Substitutions in a nanobody against a Paenibacillus DUF2019 protein

The target was a DUF2019 domain-containing protein from Paenibacillus.

Target sequence: MIGVVDLFKKIDLDTRFIKACVNHGDGTESGNFKKANKAANQIYDVVTELKNQNNLQYLVQFLQHENDSVKLWSAGYLLNLQPEIALSALQTIMGRPKSLVSFSAEVTFSEWQKGTLKMYFKD

Starting nanobody, numbered sequentially along the chain: DVQLQESGGGLVQAGGSLRLSCAASGSLSSFASTGWWRQAPGKEREFVARIRDDGKIDLADSVKGRFTISIDSAENTLALQMNRLKPEDTAVYYCFAFYPNAYWGQGTQVTVSS

The two are predicted to dock like this:
């Protein structure tokens, strides 16, 4: 049973992650790379909180999010834990019209297939 | 915060050389890969080169034999040595770092005149 404090923490966590992912996507596509890089650090903060709680699987819910940047970031962090569903989400983004977000999905997919991403999931 | 800043761009004659640098505010060794992509006016974005944290290097076919990518650990910089430059290498060059998605630099203009 979720209490009021726990519900506020969930809403805060979802809002921070979604907003940062959307801002990263918007900044990347508009060439506002300072905005994108700041957003990436905000995403890192949320993910670090989840890792400290042994709760990285919390991101699985975002693999189906309508926004491709949210999908991309969640898939990237889930590759080691849930490779099949994370790779499926990346492939969906790769099928979009060409963009920097779809290019990032292609690069992330390629890096995983070559084994170069595995080290980032060590903690 | 991770910050990436490119430098070393400019105007050069065909056949010439340039060395691009990308300074990072965090350790480059903490990323899965770091590299370069470029975009020429009116063209699609193009991957150029990356170096992975295990030392493996990937180069686009269009630059193999001409471009070299490296990391200077002492300066914490990513470098792209570009030799035998051609007019078709004219583009804005962006560095990137992946963990697990991209951080991007601001870009540096490279112009190769005939």
């Amino acid at each position: 049973m979720i209490g009021v404090v726990d519900l506020f923490k969930k809403i805060d966590l979802d809002t921070r992650f979604i907003k940062a992912c959307v801002n990263h996507g918007d900044g990347t596509e508009s060439g506002n790379f300072k905005k994108a890089n700041k957003a990436a650090n905000q995403i890192y903060d949320v993910v670090t909180e989840l890792k400290n709680q042994n709760n990285l699987q919390y991101l699985v819910q975002f693999l189906q999010h309508e926004n491709d940047s949210v999908k991309l970031w969640s898939a990237g962090y889930l590759l080691n834990l849930q490779p099949e569903i994370a790779l499926s989400a990346l492939q969906t983004i790769m099928g979009r019209p060409k963009s920097l977000v779809s290019f990032s999905a292609e690069v992330t997919f390629s890096e995983w297939q070559k084994g170069t991403l595995k080290m980032y999931f060590k903690d | 915060d991770v910050q990436l800043q490119e430098s070393g761009g400019g105007l050069v004659q065909a056949g010439g050389s340039l060395r691009l640098s990308c300074a990072a505010s965090g350790s480059l060794s903490s990323f899965a890969s770091t590299g370069w992509w470029r975009q020429a006016p009116g063209k699609e974005r193009e991957f150029v080169a990356r170096i992975r944290d295990d030392g493996k290097i990937d180069l686009a076919d269009s630059v193999k034999g001409r471009f070299t990518i490296s990391i200077d650990s002492a300066e914490n910089t990513l470098a792209l040595q570009m030799n035998r430059l051609k007019p078709e290498d004219t583009a804005v060059y962006y560095c990137f770092a992946f963990y697990p998605n991209a951080y991007w630099g601001q870009g540096t203009q490279v112009t190769v005149s005939s």

Nothing was measured in a laboratory, so every structure and every outcome here is a computed prediction.

Round 1. The substitution G55D, in the nanobody's CDR2, made no appreciable predicted difference against the starting design, which served as the reference. Neither the glycine nor the aspartate had a lasting contact with the target, so the new charge apparently had nothing to act on.

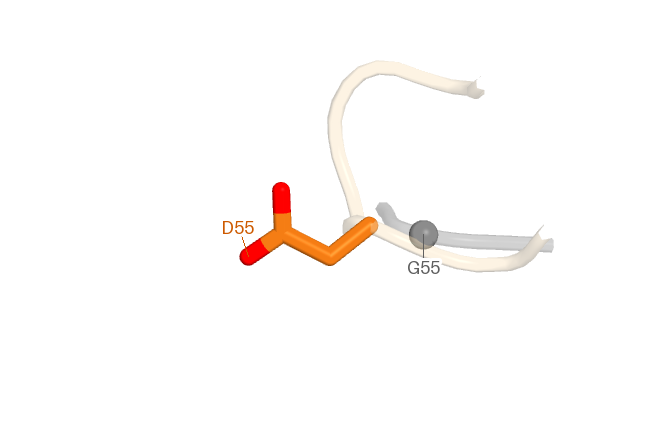
G55D is shown with no target residue near enough to draw, in the colours used for all close-ups: old side chain gray, new one orange, target residues blue. The close-ups each come from a single predicted structure, whose polar contacts are dashed; the text counts only contacts that most of the models share.

Round 2. D58N removed a negative charge from CDR2, and the prediction stayed about level. Neither side chain engaged the target. The pose did shift, giving the nanobody's D53 a hydrogen bond to target Y120 but also bringing it near the like charge of target E111. The reference was kept.

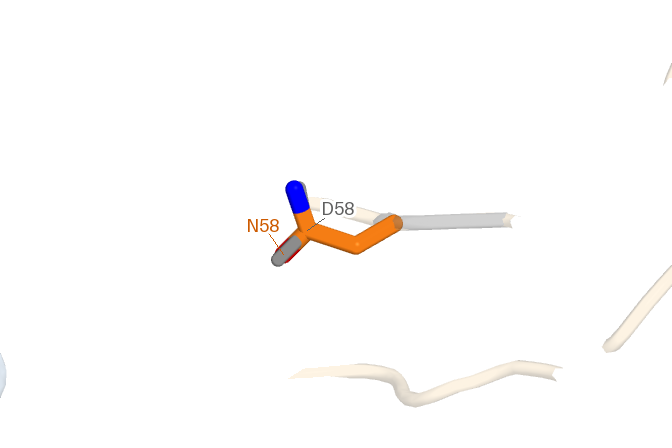
D58N is shown with the old binder laid onto the new pose and no target residue within drawing range.

Round 3. In CDR3, Y103H brought neither a predicted gain nor a loss. The tyrosine had rested against N37 and A40 on a target helix, while the smaller, more polar histidine reached only A40. The contact with N37 therefore seemed dispensable, and the tyrosine stayed.

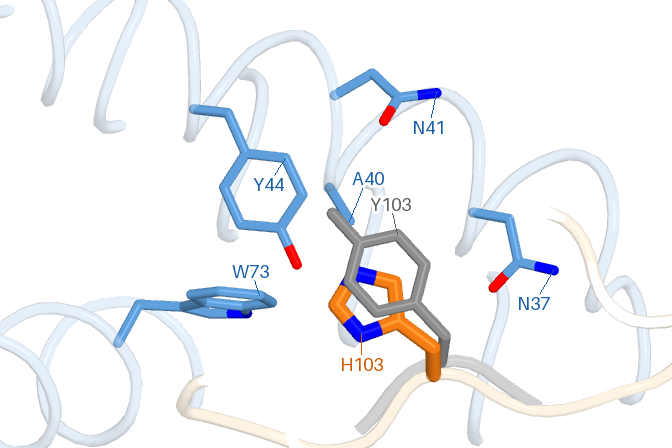
Y103H is shown with target N37, A40, N41, Y44 and W73.

Round 4. Two CDR3 substitutions, P100M and N101W, together gave a predicted loss. The proline had nestled against target W73, G76 and Y77, with a backbone hydrogen bond to T108, and the asparagine had lain against target L72 and W73. The variant could not be placed with confidence. A loosened loop or an oversized tryptophan might have been responsible, but the pair did not separate these possibilities.

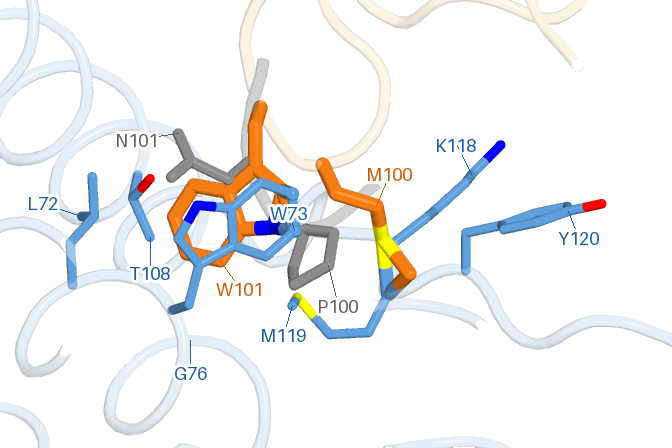
P100M and N101W are shown with target L72, W73, G76, T108 and Y120 among the surrounding residues.

Round 5. A predicted loss followed S33R, in CDR1. The serine had only grazed target E111, and with arginine no reliable binding arrangement emerged. A positive charge near a glutamate can look attractive, but the nanobody's R50 already formed a salt bridge with E111, and another long, positive side chain may have crowded the site.

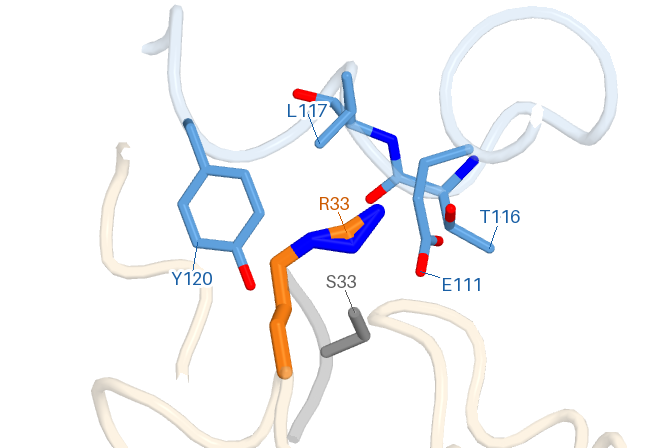
S33R is shown laid onto the earlier design's pose, with target E111, T116, L117 and Y120.

Round 6. R52Y, in CDR2, left the prediction essentially unchanged. The arginine had leaned on target T116, close to the like charge of K114. Tyrosine removed that repulsion, hydrogen-bonded to K114 and lay against E111. The chemistry looked more agreeable, yet it brought no advantage, and the reference stood.

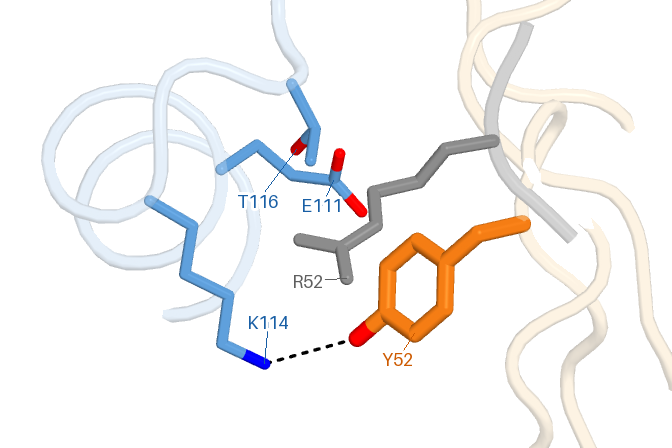
R52Y is shown with target E111, K114 and T116.

Round 7. At the same position, R52K also came out about even with the reference. Lysine traded the contact with target T116 for one with E111 and remained near the positive K114. With arginine, tyrosine and lysine faring alike, the charge at this position appeared to matter little.

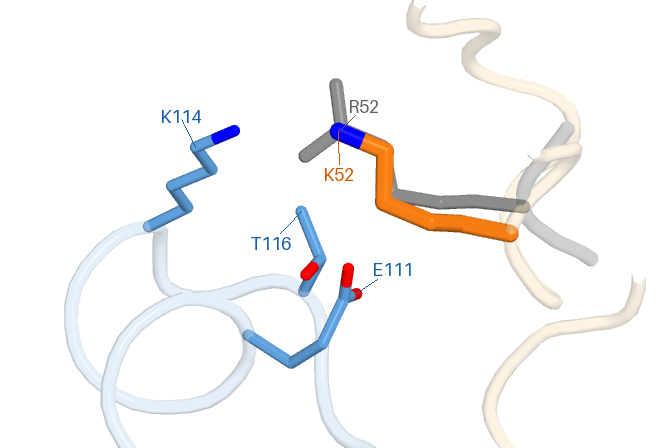
R52K is shown beside target E111, K114 and T116.

Round 8. F98E and N101D put two acids into CDR3, and the result was a predicted loss. The phenylalanine had covered target V107, and the asparagine had touched target L72 and W73. No dependable pose remained. Burying charges against such nonpolar surfaces is generally costly, which offered a plausible reason, although neither substitution was tested alone.

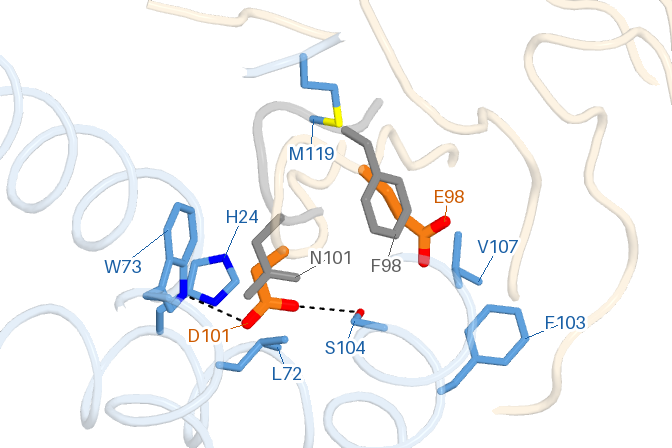
F98E and N101D are shown with target residues including L72, W73, S104 and V107.

Round 9. T34V in CDR1 and P100R in CDR3 jointly produced a predicted gain. Position 34 had no persistent target contact before or after. At position 100, arginine gave up proline's contacts with target W73, G76 and T108, kept Y77, and reached F121 and a salt bridge with D123, despite the nearby like charge of K51. Its long chain could plausibly lie along aromatic rings while presenting its charge to the acid. Elsewhere, the nanobody's S30 gained a backbone hydrogen bond to target Y120, its R45 bonded to target S99 and S102, and its Y103 drew away from target N37 and A40. The valine might have helped by shaping the nanobody, so the credit belonged to the pair. Both were carried into the new reference.

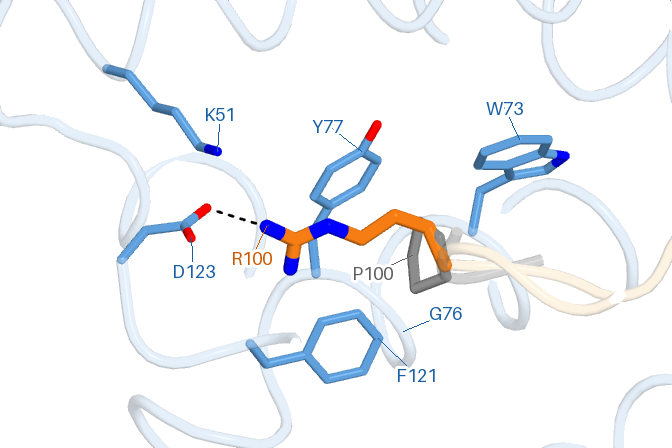
P100R is shown with target K51, W73, G76, Y77, F121 and D123.

Round 10. The CDR3 pair F98H and R100D led to a large predicted loss. In the reference, F98 sat against target V107, T108 and L117, while R100 paired with target D123. The variant had no trustworthy pose. Histidine offered a more polar ring to a largely nonpolar patch, and aspartate reversed the charge facing D123, so either could have contributed.

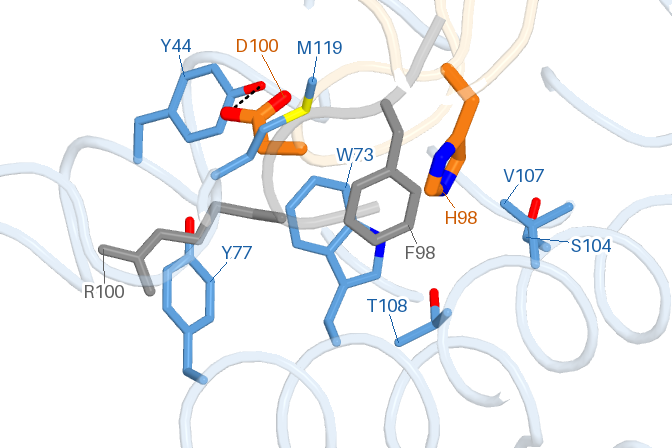
F98H and R100D are shown with target residues including Y77, V107 and T108.

Round 11. With Y99I and R100V, again in CDR3, the predicted loss was large. The tyrosine had lain against target Y120, and the arginine had spanned target Y77, F121 and D123. The complex could no longer be modelled confidently. These shorter, branched side chains supplied neither an aromatic ring nor a charge, although their separate costs were unknown.

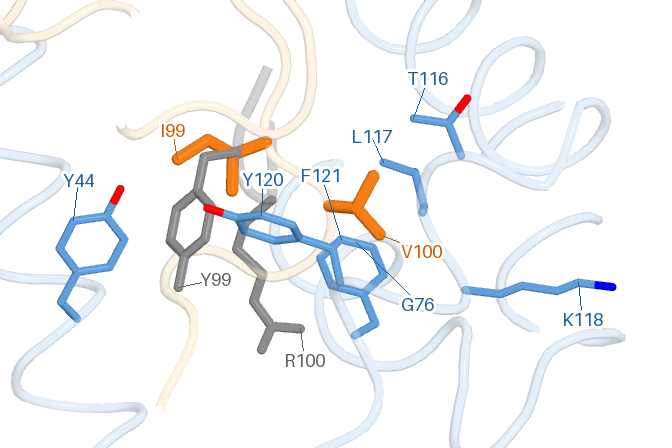
Y99I and R100V are shown laid onto the earlier design's pose, with target Y44, G76, Y120 and F121 among those drawn.

Round 12. F31W enlarged a CDR1 ring with no real predicted effect. The phenylalanine had just brushed target Y120, and the tryptophan made no consistent contact. The backbone hydrogen bond from the nanobody's S30 to Y120 also disappeared, at no evident cost. The reference kept F31.

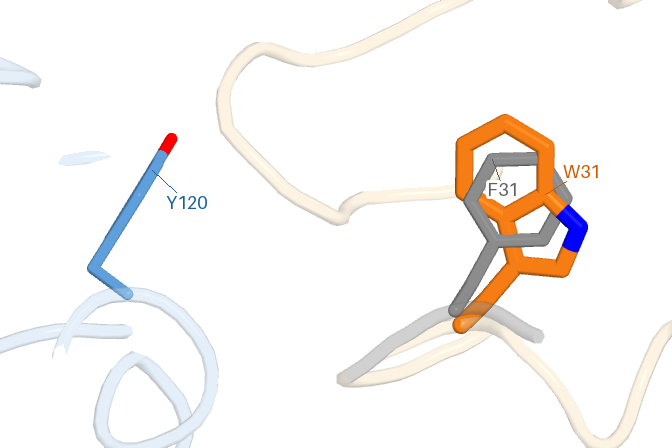
F31W is shown with target Y120.

Round 13. R100F, made alone in CDR3, caused a large predicted loss. The arginine's contacts with target Y77, F121 and D123 gave way to an uncertain pose. Since proline had been workable in the starting design, a positive charge was not the only way to fill this position. More likely, a rigid phenyl ring suited the space poorly and could not replace arginine's reach and polar bonds.

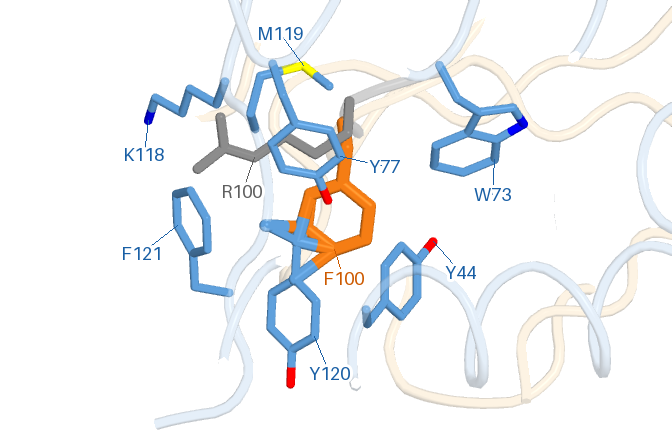
R100F is shown with target residues including W73, Y77, Y120 and F121.

Round 14. Back in CDR1, F31I registered a predicted loss. Isoleucine lacked even the phenylalanine's faint contact with target Y120, and the nanobody's S30, A32 and Y99 all lost their hold on that tyrosine. Tryptophan had shed the S30 bond harmlessly, so the other two contacts were the likelier explanation. An aromatic ring at position 31 may have supported the neighbouring residues that met the target.

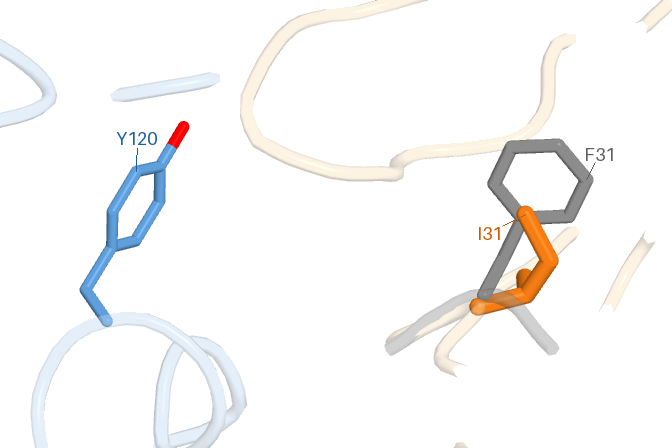
F31I is shown beside target Y120.

Round 15. A32M, in CDR1, delivered a large predicted gain. Alanine had touched only target Y120, whereas methionine reached both Y120 and L117. Its flexible, nonpolar chain probably filled space that a methyl group had left open. The nanobody's D53 also gained a hydrogen bond to target Y120 and its E44 a salt bridge with target K98, while its S30 and Y99 let go of Y120. This design became the reference.

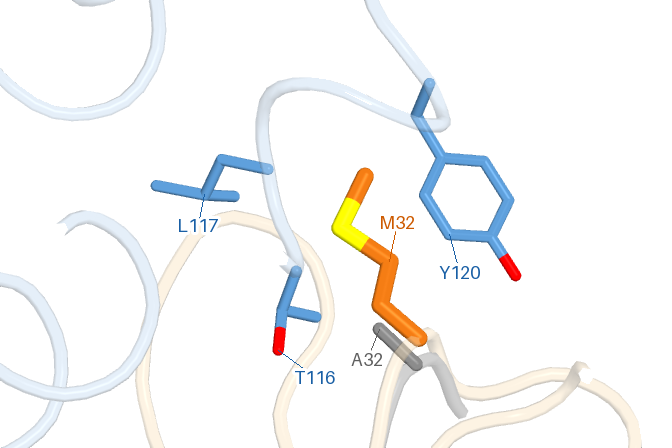
A32M is shown with target T116, L117 and Y120.

Round 16. Y103F removed a hydroxyl from CDR3, and a large predicted gain resulted. The reference's tyrosine had only skimmed target N37 and A40, but phenylalanine settled against H24 and A40. Histidine had offered no benefit here, though in an earlier background, which suggested that a wholly nonpolar ring fitted best. The nanobody's D1 gained a hydrogen bond to target N41 and its Y99 returned to target Y120, while its M32 lost contact with target L117. The substitution was kept.

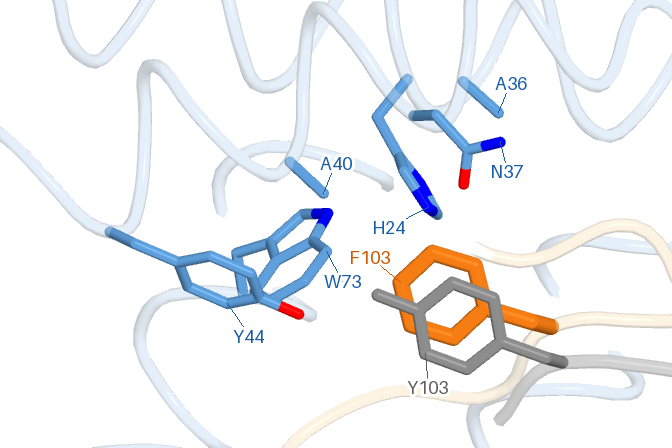
Y103F is shown with target H24, A36, N37, A40, Y44 and W73.

That last reference was the best design overall. It carried A32M, T34V, P100R and Y103F, and showed a large predicted gain over the start, with a confidently modelled interface.

Final sequence: DVQLQESGGGLVQAGGSLRLSCAASGSLSSFMSVGWWRQAPGKEREFVARIRDDGKIDLADSVKGRFTISIDSAENTLALQMNRLKPEDTAVYYCFAFYRNAFWGQGTQVTVSS

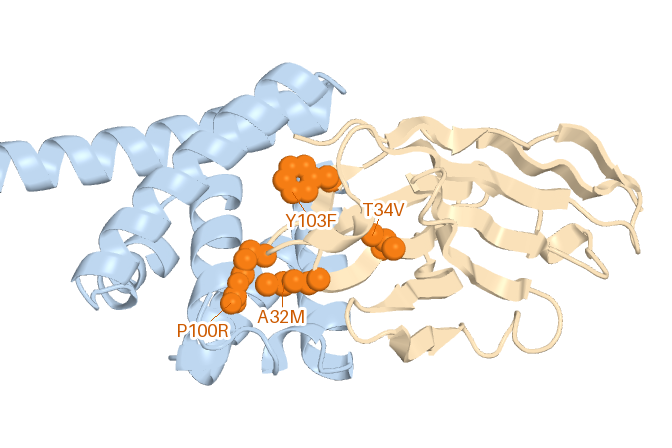
The whole final complex is shown with the target pale blue, the binder pale orange and the side chains that differ from the start as orange spheres.

What the predictions favored against this target was a CDR3 laid across its helices, with CDR1 and CDR2 gathered around target Y120. The clearest preferences in the binder were methionine at 32, against Y120, and phenylalanine at 103, against target H24 and A40. Arginine was favored at 100, in the company of valine at 34. In the final model it lay along target G76 and Y77 and hydrogen-bonded to the backbone of G76 and Y120, so its value may not have depended on the earlier D123 salt bridge.

The binder's F98 met target T108, E111 and L117, its Y99 met Y44 and Y120, and its N101 met L72 and W73. These three were changed only in pairs, always at a predicted loss, which argued cautiously for keeping them. Untested contacts also carried the interface: the framework tryptophans W37 and W104 covered target F103 and V107, and the binder's R50 paired with target E111.

The predictions favored an aromatic ring at binder position 31 and were indifferent to the substitutions tried at 52, 55 and 58. They weighed against isoleucine at 31, arginine at 33, phenylalanine at 100 and, on the evidence of paired substitutions, acids in the middle of CDR3.